Mutating a nanobody against a cyclophilin TM1367-like protein

The target is a cyclophilin TM1367-like domain-containing protein from Terriglobia: MTMYKVIIRVGDIVLDCEWNDSPTANLIHAALPIDARGNYWGGEIYFEIPVQAPQEERARAVVEPGTVAYWPAGHCLCVFWGPTPASEGDECRAASAVNIVGRVINADVLPGLTAREIRVEAGT

The starting nanobody, numbered sequentially rather than by an antibody scheme, is: QVQLQESGGGLVQPGGSLRLSCAASGSVSSIFLMGWYRQPPGKQREWVATIDKFGIIEYADSVKGRFAISRDNAKNTVYLQMNDLKPEDTAVYYCNAMTSSGESWGQGTQVTVSS

In silico complex, binder last:
């Protein structure tokens, strides 16, 4: 599985990400850098990106904390770290099925996010 | 900005039915997904059902088979048909829309299931 190094900046906080080699991850990586404004949804931040990708066969609504995913319904990149309004219990649940793109390596910083300014860029 | 207005709540006996409506207005073209949530007395708000812009529907396990969500795109309205109602379905029911600029919530409508 080929991985990309990707940086997601949320204000002053830097998320170090590893992305998989899925068709969706490849499309998003090819569109970097991306500037966006984030929206918070419980333990999730999501933001529109200029990438249109179909739902993958392995898309799912429940993901692990630290997951980076693409939401086809909104053309959004998403980062999860905790329960959302759609969750049952402590699960991380997207509003509808998402394509898994990667994970945040330094996920412990995620609960502290408050900024809305987003920049997604290739890592070194 | 999207505004949501719920209606259709009320008092019903166990085994009965109610139909909730949620009319969306404002920037309705920005809506990615609409859904229903509920807050039982003394409990956290919990998810009930969603319908996305592709028409894909999901339900919470506790309501699957008894509740049906649907949408009338011409009226920008989402419905929740609630059948075989049980006392544990008693809650304030909230409509939610997820949009390009964030989420919007309705003010809620009370559903009470009691003999």
């Amino acid at each position: 599985m080929t991985m990309y190094k990707v940086i997601i900046r949320v204000g002053d906080i830097v998320l170090d990400c590893e992305w998989n080699d899925s068709p969706t991850a490849n499309l998003i990586h090819a569109a970097l850098p991306i500037d966006a404004r984030g929206n918070y949804w419980g333990g999730e931040i999501y933001f529109e990106i200029p990438v249109q990708a179909p739902q993958e066969e392995r898309a799912r609504a429940v993901v692990e904390p630290g997951t980076v995913a693409y939401w086809p319904a909104g053309h959004c990149l998403c980062v999860f770290w905790g329960p959302t309004p759609a969750s049952e219990g402590d699960e991380c649940r997207a509003a509808s099925a998402v394509n898994i793109v990667g994970r945040v390596i330094n996920a412990d910083v995620l609960p502290g996010l408050t900024a809305r300014e987003i920049r997604v860029e290739a890592g070194t | 900005q999207v505004q949501l207005q719920e209606s259709g709540g009320g008092l019903v006996q166990p085994g009965g039915s109610l139909r909730l409506s949620c009319a969306a207005s404002g920037s309705v073209s920005s809506i990615f997904l609409m859904g229903w949530y509920r807050q039982p007395p003394g409990k956290q708000r919990e998810w009930v059902a969603t319908i996305d812009k592709f028409g894909i529907i999901e339900y919470a396990d506790s309501v699957k088979g008894r509740f049906a969500i649907s949408r009338d795109n011409a009226k920008n309205t989402v419905y929740l048909q609630m059948n075989d109602l049980k006392p544990e379905d008693t809650a304030v029911y909230y409509c939610n829309a997820m949009t390009s600029s964030g989420e919007s919530w309705g003010q809620g409508t009370q559903v009470t299931v009691s003999s």

All structures and binding outcomes here are predictions from modeled complexes, not measurements.

The first variant, with glutamine in place of Asp52 in the binder's CDR2, is a weaker predicted binder than the starting design. Aspartate rests against target Ala73, while glutamine cannot be placed with confidence. The longer side chain may not fit there.

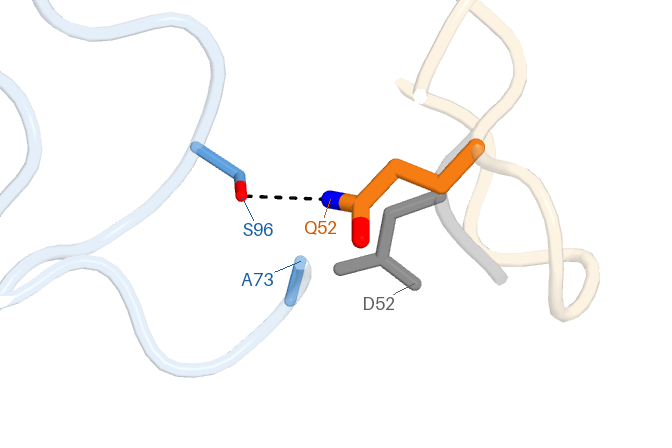
Asp52 to glutamine near target Ala73 and Ser96, with the old side chain gray, the new one orange and target residues blue. These views use one predicted model apiece and draw its polar contacts as dashes; the description keeps to bonds found in a majority of the models.

Arginine in place of Lys53, also in CDR2, brings a predicted gain in complex formation. Both residues hydrogen-bond to the backbone of target Ala73, but arginine trades packing against that alanine for a hydrogen bond to target His75. Its branched guanidinium group probably helps it reach both partners. This variant becomes the running best.

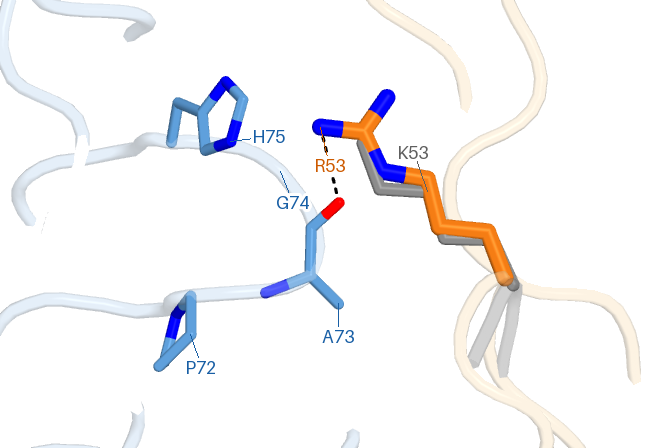
Lys53 to arginine, with target Pro72, Ala73, Gly74 and His75.

With glycine in place of Phe54 in CDR2, predicted binding goes down. The ring lies against target Pro72 and Ala73, a small nonpolar patch, and glycine has no side chain to cover it.

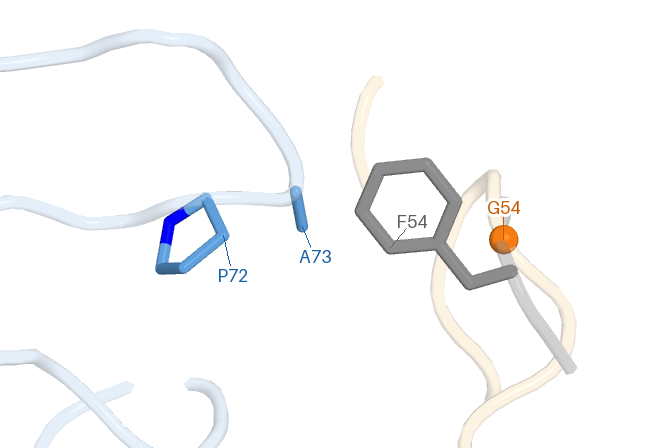
Phe54 to glycine, beside target Pro72 and Ala73.

Aspartate in place of Glu103 in CDR3 is predicted to be highly favorable. Either acid hydrogen-bonds to target Trp41 and packs against it. Elsewhere, binder Tyr37 gains contact with target Ala86, binder Trp105 meets target Pro85, and binder Asp61 no longer sits near the like-charged target Glu88. The shorter side chain may let the framework settle better. The mutation is carried forward.

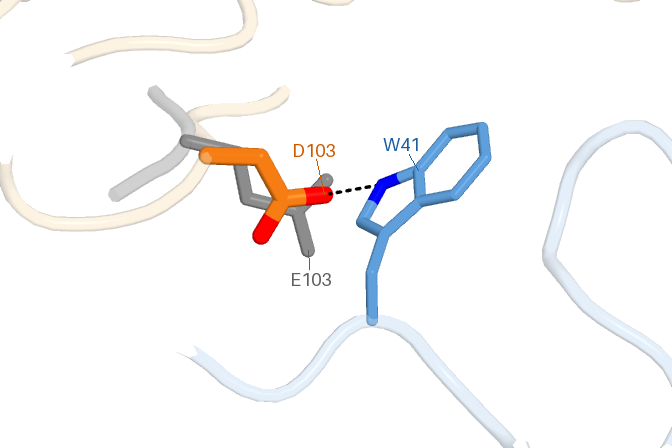
Glu103 to aspartate, beside target Trp41.

The variant with tyrosine in place of Ser101 in CDR3 is a weaker predicted binder than the running best. Both residues only graze target Asn39 and Arg116, so the contacts do not explain the drop.

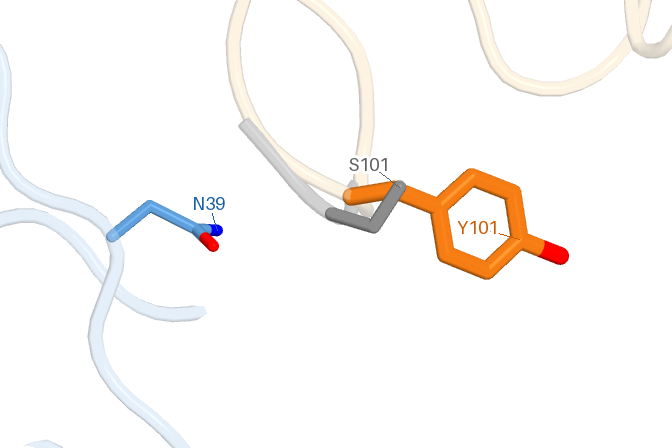
Ser101 to tyrosine, near target Asn39.

Valine in place of Leu33 in CDR1 means a large loss in predicted binding. Valine still touches target Trp71 and Ala95, and binder Phe54 even picks up contact with target Pro72. Being a carbon shorter, valine may fill this hydrophobic space less snugly.

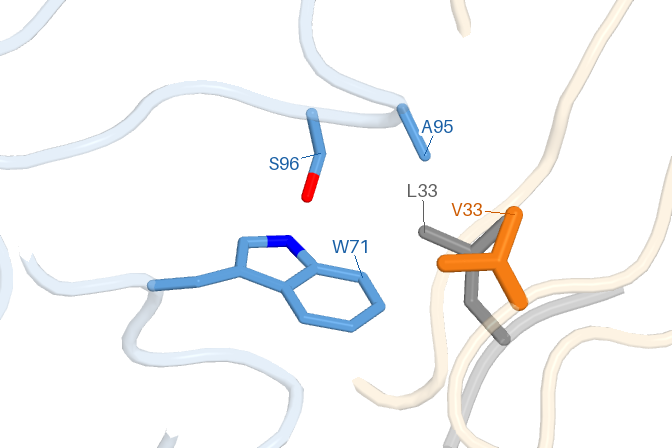
Leu33 to valine, with target Trp71, Ala95 and Ser96.

With valine in place of Met34 in CDR1, predicted binding goes up sharply. Neither residue has a lasting contact with the target, so the contacts offer no explanation. One possibility is that altered packing within the nanobody better positions its neighbors Phe32 and Leu33. Val34 joins Arg53 and Asp103 in the running best.

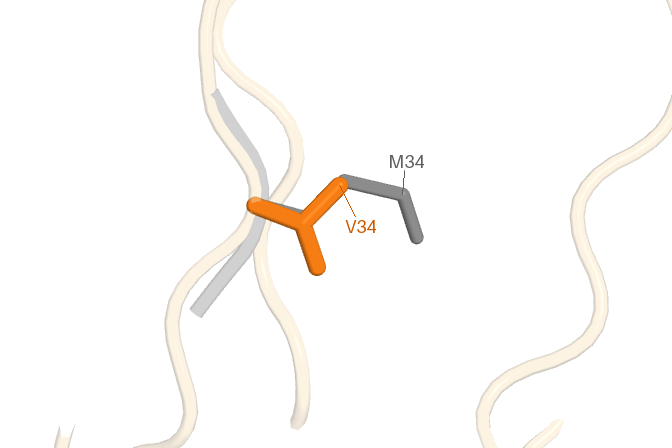
Met34 to valine, with no target residue close enough to draw.

Valine in place of Ser100 in CDR3 is computed to be highly unfavorable. The backbone hydrogen bond to target Asn39 survives, but binder Gly102 loses its own bond to that residue. Binder Phe32 and Tyr37 also part from target Glu48 and Pro85, respectively. A branched side chain may distort the loop enough to shift the whole binder.

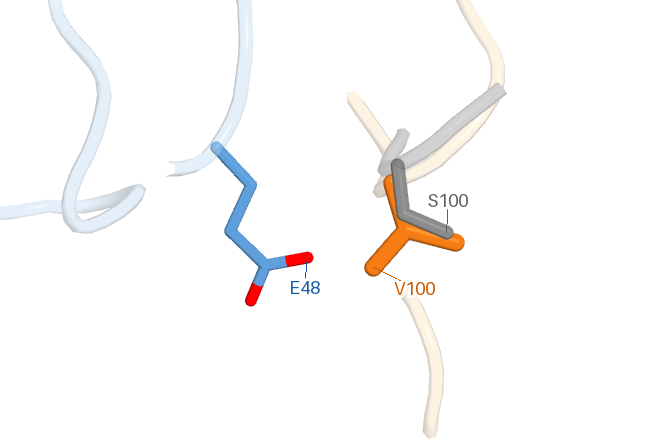
Ser100 to valine, near target Glu48.

Set against the running best, the variant with phenylalanine in place of Leu33 is a far weaker predicted binder. Leucine's packing against target Trp71 and Ala95 gives way to an uncertain placement. Together with the valine result, this suggests a space that is selective about size and shape.

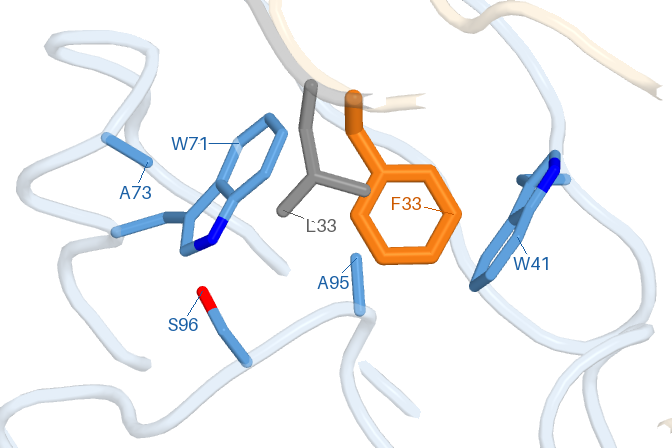
Leu33 to phenylalanine, with target Trp41, Trp71, Ala73, Ala95 and Ser96.

For threonine in place of Gly102 in CDR3, the predicted consequence is a large loss. Glycine's backbone hydrogen-bonds to target Asn39 and Tyr46, whereas threonine has no reliable modeled position. Such a close backbone approach may leave no room for a side chain.

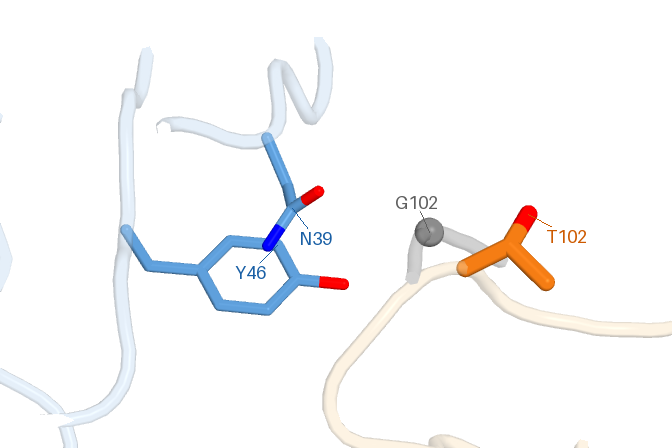
Gly102 to threonine, beside target Asn39 and Tyr46.

With isoleucine in place of Asp103, predicted binding falls steeply. Isoleucine packs against target Trp41 and Tyr46, but its side chain cannot accept the hydrogen bond from Trp41, which both acids could. Binder Phe32 also loses target Glu48, and binder Tyr37 loses target Ala86. Extra nonpolar contact seems a poor exchange for that bond.

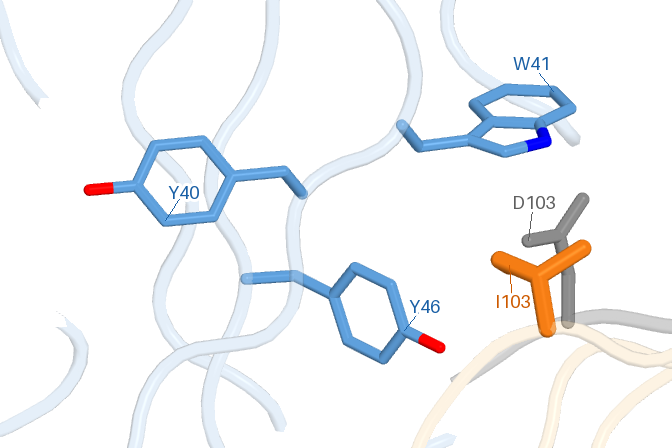
Asp103 to isoleucine, with target Tyr40, Trp41 and Tyr46.

Serine in place of Arg53 is predicted to be strongly unfavorable. It keeps the hydrogen bond to the backbone of target Ala73 but loses the one to His75, supporting the idea that arginine's reach matters. Binder Phe54 gains target Pro72, but binder Phe32 leaves target Glu48 and binder Gly102 loses its bond to target Tyr46.

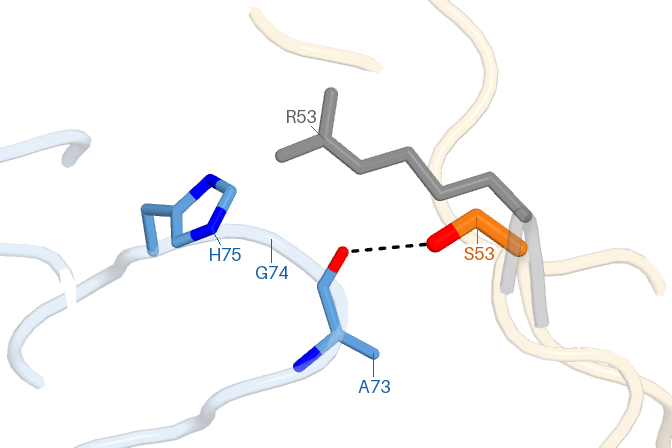
Arg53 to serine, with target Ala73, Gly74 and His75.

The variant with tyrosine in place of Asn96 in CDR3 is expected to bind far more weakly than the running best. Asparagine only brushes target Trp41, and tyrosine's position is uncertain. A large ring may crowd this spot.

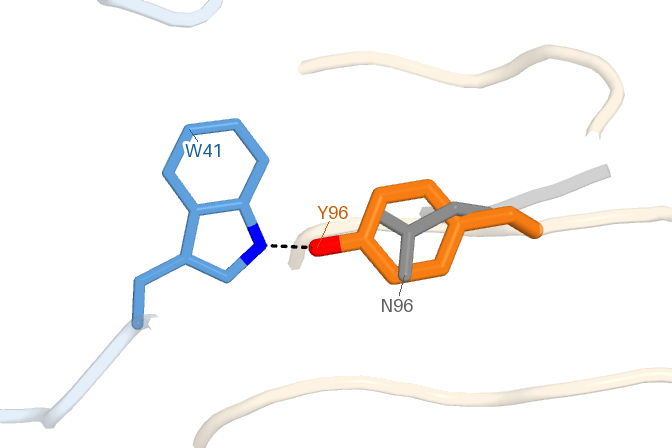
Asn96 to tyrosine, near target Trp41.

Leucine in place of Thr99 in CDR3 brings a loss in predicted binding. The backbone hydrogen bond to target Tyr46 remains, but binder Gly102 loses its bond to target Asn39 and binder Phe32 loses contact with target Glu48. Binder Glu46 also comes near target Glu88, a potentially repulsive pairing.

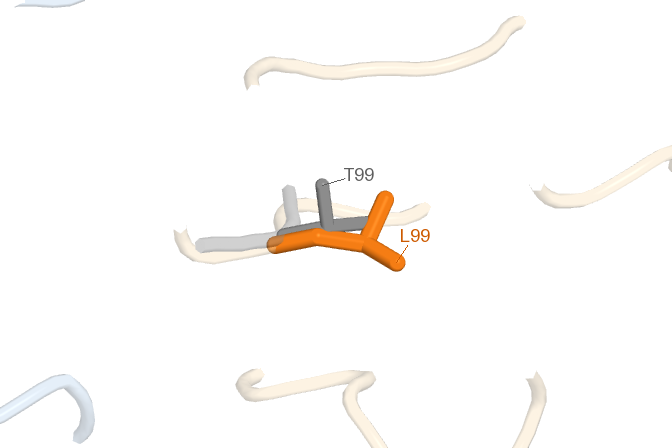
Thr99 to leucine, with no target residue near enough to show.

With asparagine in place of Thr99, predicted binding also goes down. Again the bond to target Tyr46 holds, binder Gly102 loses target Asn39, and the two glutamates approach. Binder Gln44 gains a hydrogen bond to the backbone of target Gly89, but binder Tyr37 and Trp47 lose target Pro85 and Ala86, respectively. Since polar and nonpolar replacements both fall short, threonine's shape may be what supports the loop.

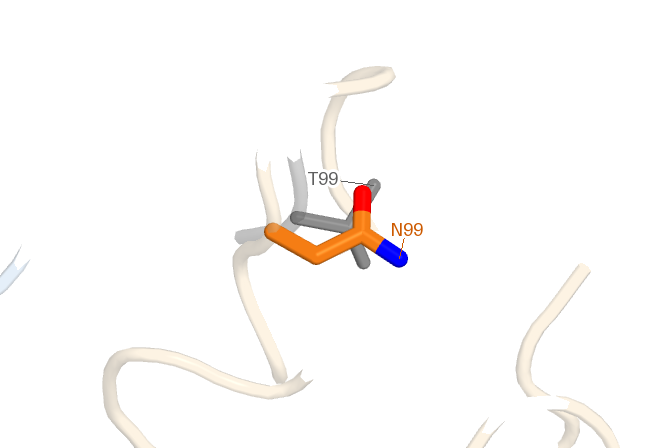
Thr99 to asparagine, with no target residue within drawing range.

Valine in place of Met98 in CDR3 is modeled as highly unfavorable. Methionine's long, flexible side chain lies against target Trp41, Tyr46, Trp71 and Ala95. Valine keeps the aromatic contacts but appears too short to reach Ala95, and binder Gly102 loses its bond to target Asn39.

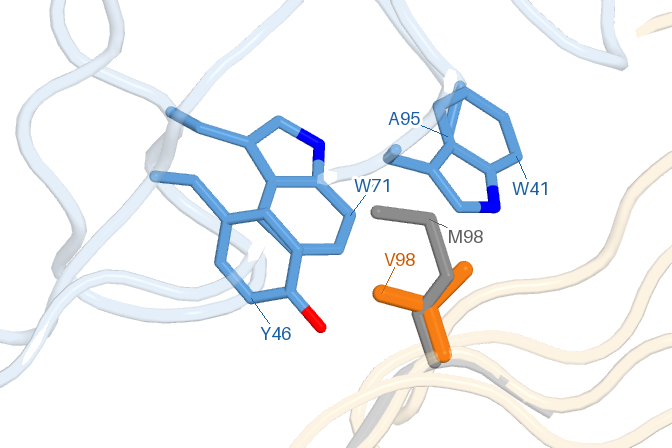
Met98 to valine, among target Trp41, Tyr46, Trp71 and Ala95.

The variant with valine in place of Phe54 is a weaker predicted binder than the running best. Phenylalanine touches target Ala73, while valine, like glycine, makes no stable contact. A nonpolar side chain apparently needs enough reach to be useful here.

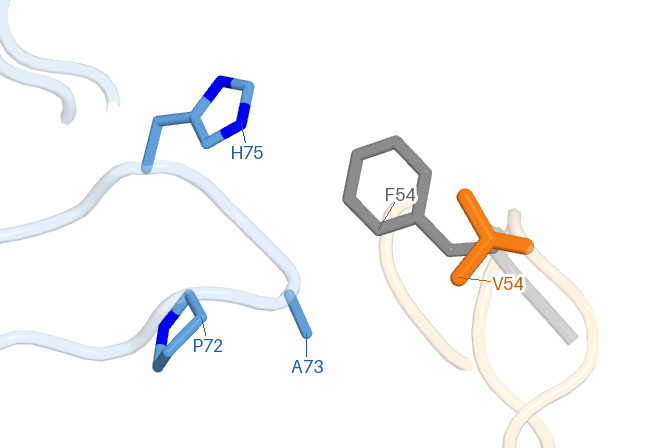
Phe54 to valine, with target Pro72, Ala73 and His75.

Glutamate in place of Ser101 makes essentially no difference to predicted binding. Like serine, it only skims target Asn39 and Arg116, so its negative charge seems to gain little from the nearby arginine. The running best keeps serine.

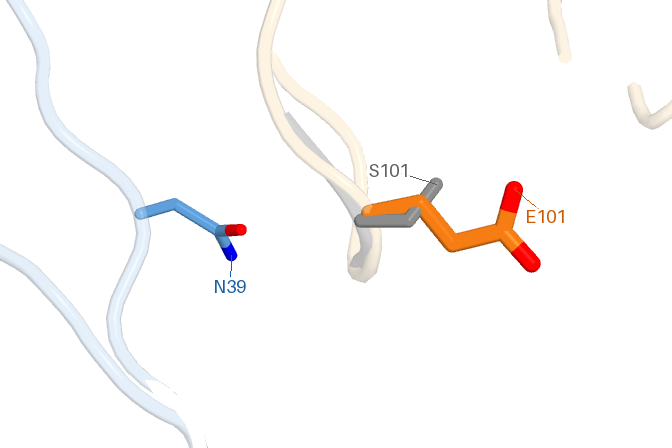
Ser101 to glutamate, near target Asn39.

The best design overall carries Val34, Arg53 and Asp103. It is predicted to bind far better than the starting nanobody, and its interface is modeled with confidence.

Its sequence is: QVQLQESGGGLVQPGGSLRLSCAASGSVSSIFLVGWYRQPPGKQREWVATIDRFGIIEYADSVKGRFAISRDNAKNTVYLQMNDLKPEDTAVYYCNAMTSSGDSWGQGTQVTVSS

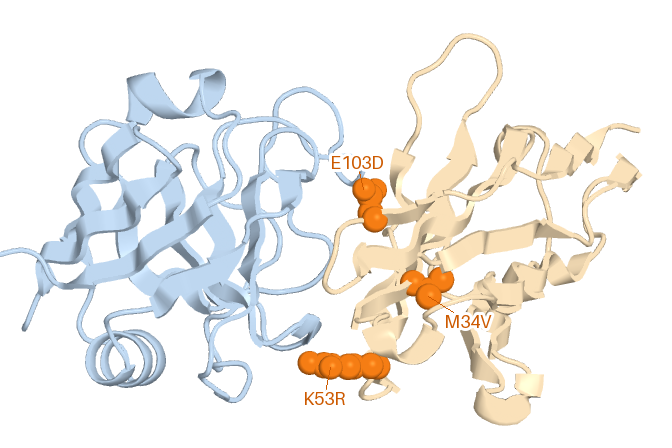
The final complex, with the target pale blue, the binder pale orange and the side chains that differ from the start as orange spheres.

The predictions favor a binder that fits nonpolar side chains closely against the target's Trp41, Tyr46, Trp71 and Ala95. Binder Leu33 and Met98 do this, with Phe32 alongside, while framework residues Tyr37, Trp47 and Trp105 cover target Pro85 and Ala86. Valine is preferred to methionine at binder position 34, despite making no steady contact.

Around that core, the models favor specific polar partners: binder Arg53 bridging the target's Ala73 backbone and His75, and the short acid Asp103 accepting a hydrogen bond from target Trp41. They also favor the binder's compact Asp52 and aromatic Phe54 against target Ala73. In CDR3, they favor keeping Thr99, Ser100 and Gly102, a stretch whose backbone bonds to target Asn39 and Tyr46.

On the binder, the predictions argue against shortening the side chains at 53, 54 or 98, resizing Leu33, making position 103 nonpolar, or adding bulk at 52, 96, 99, 100 or 102. Position 101 tolerates glutamate, but tyrosine is disfavored there.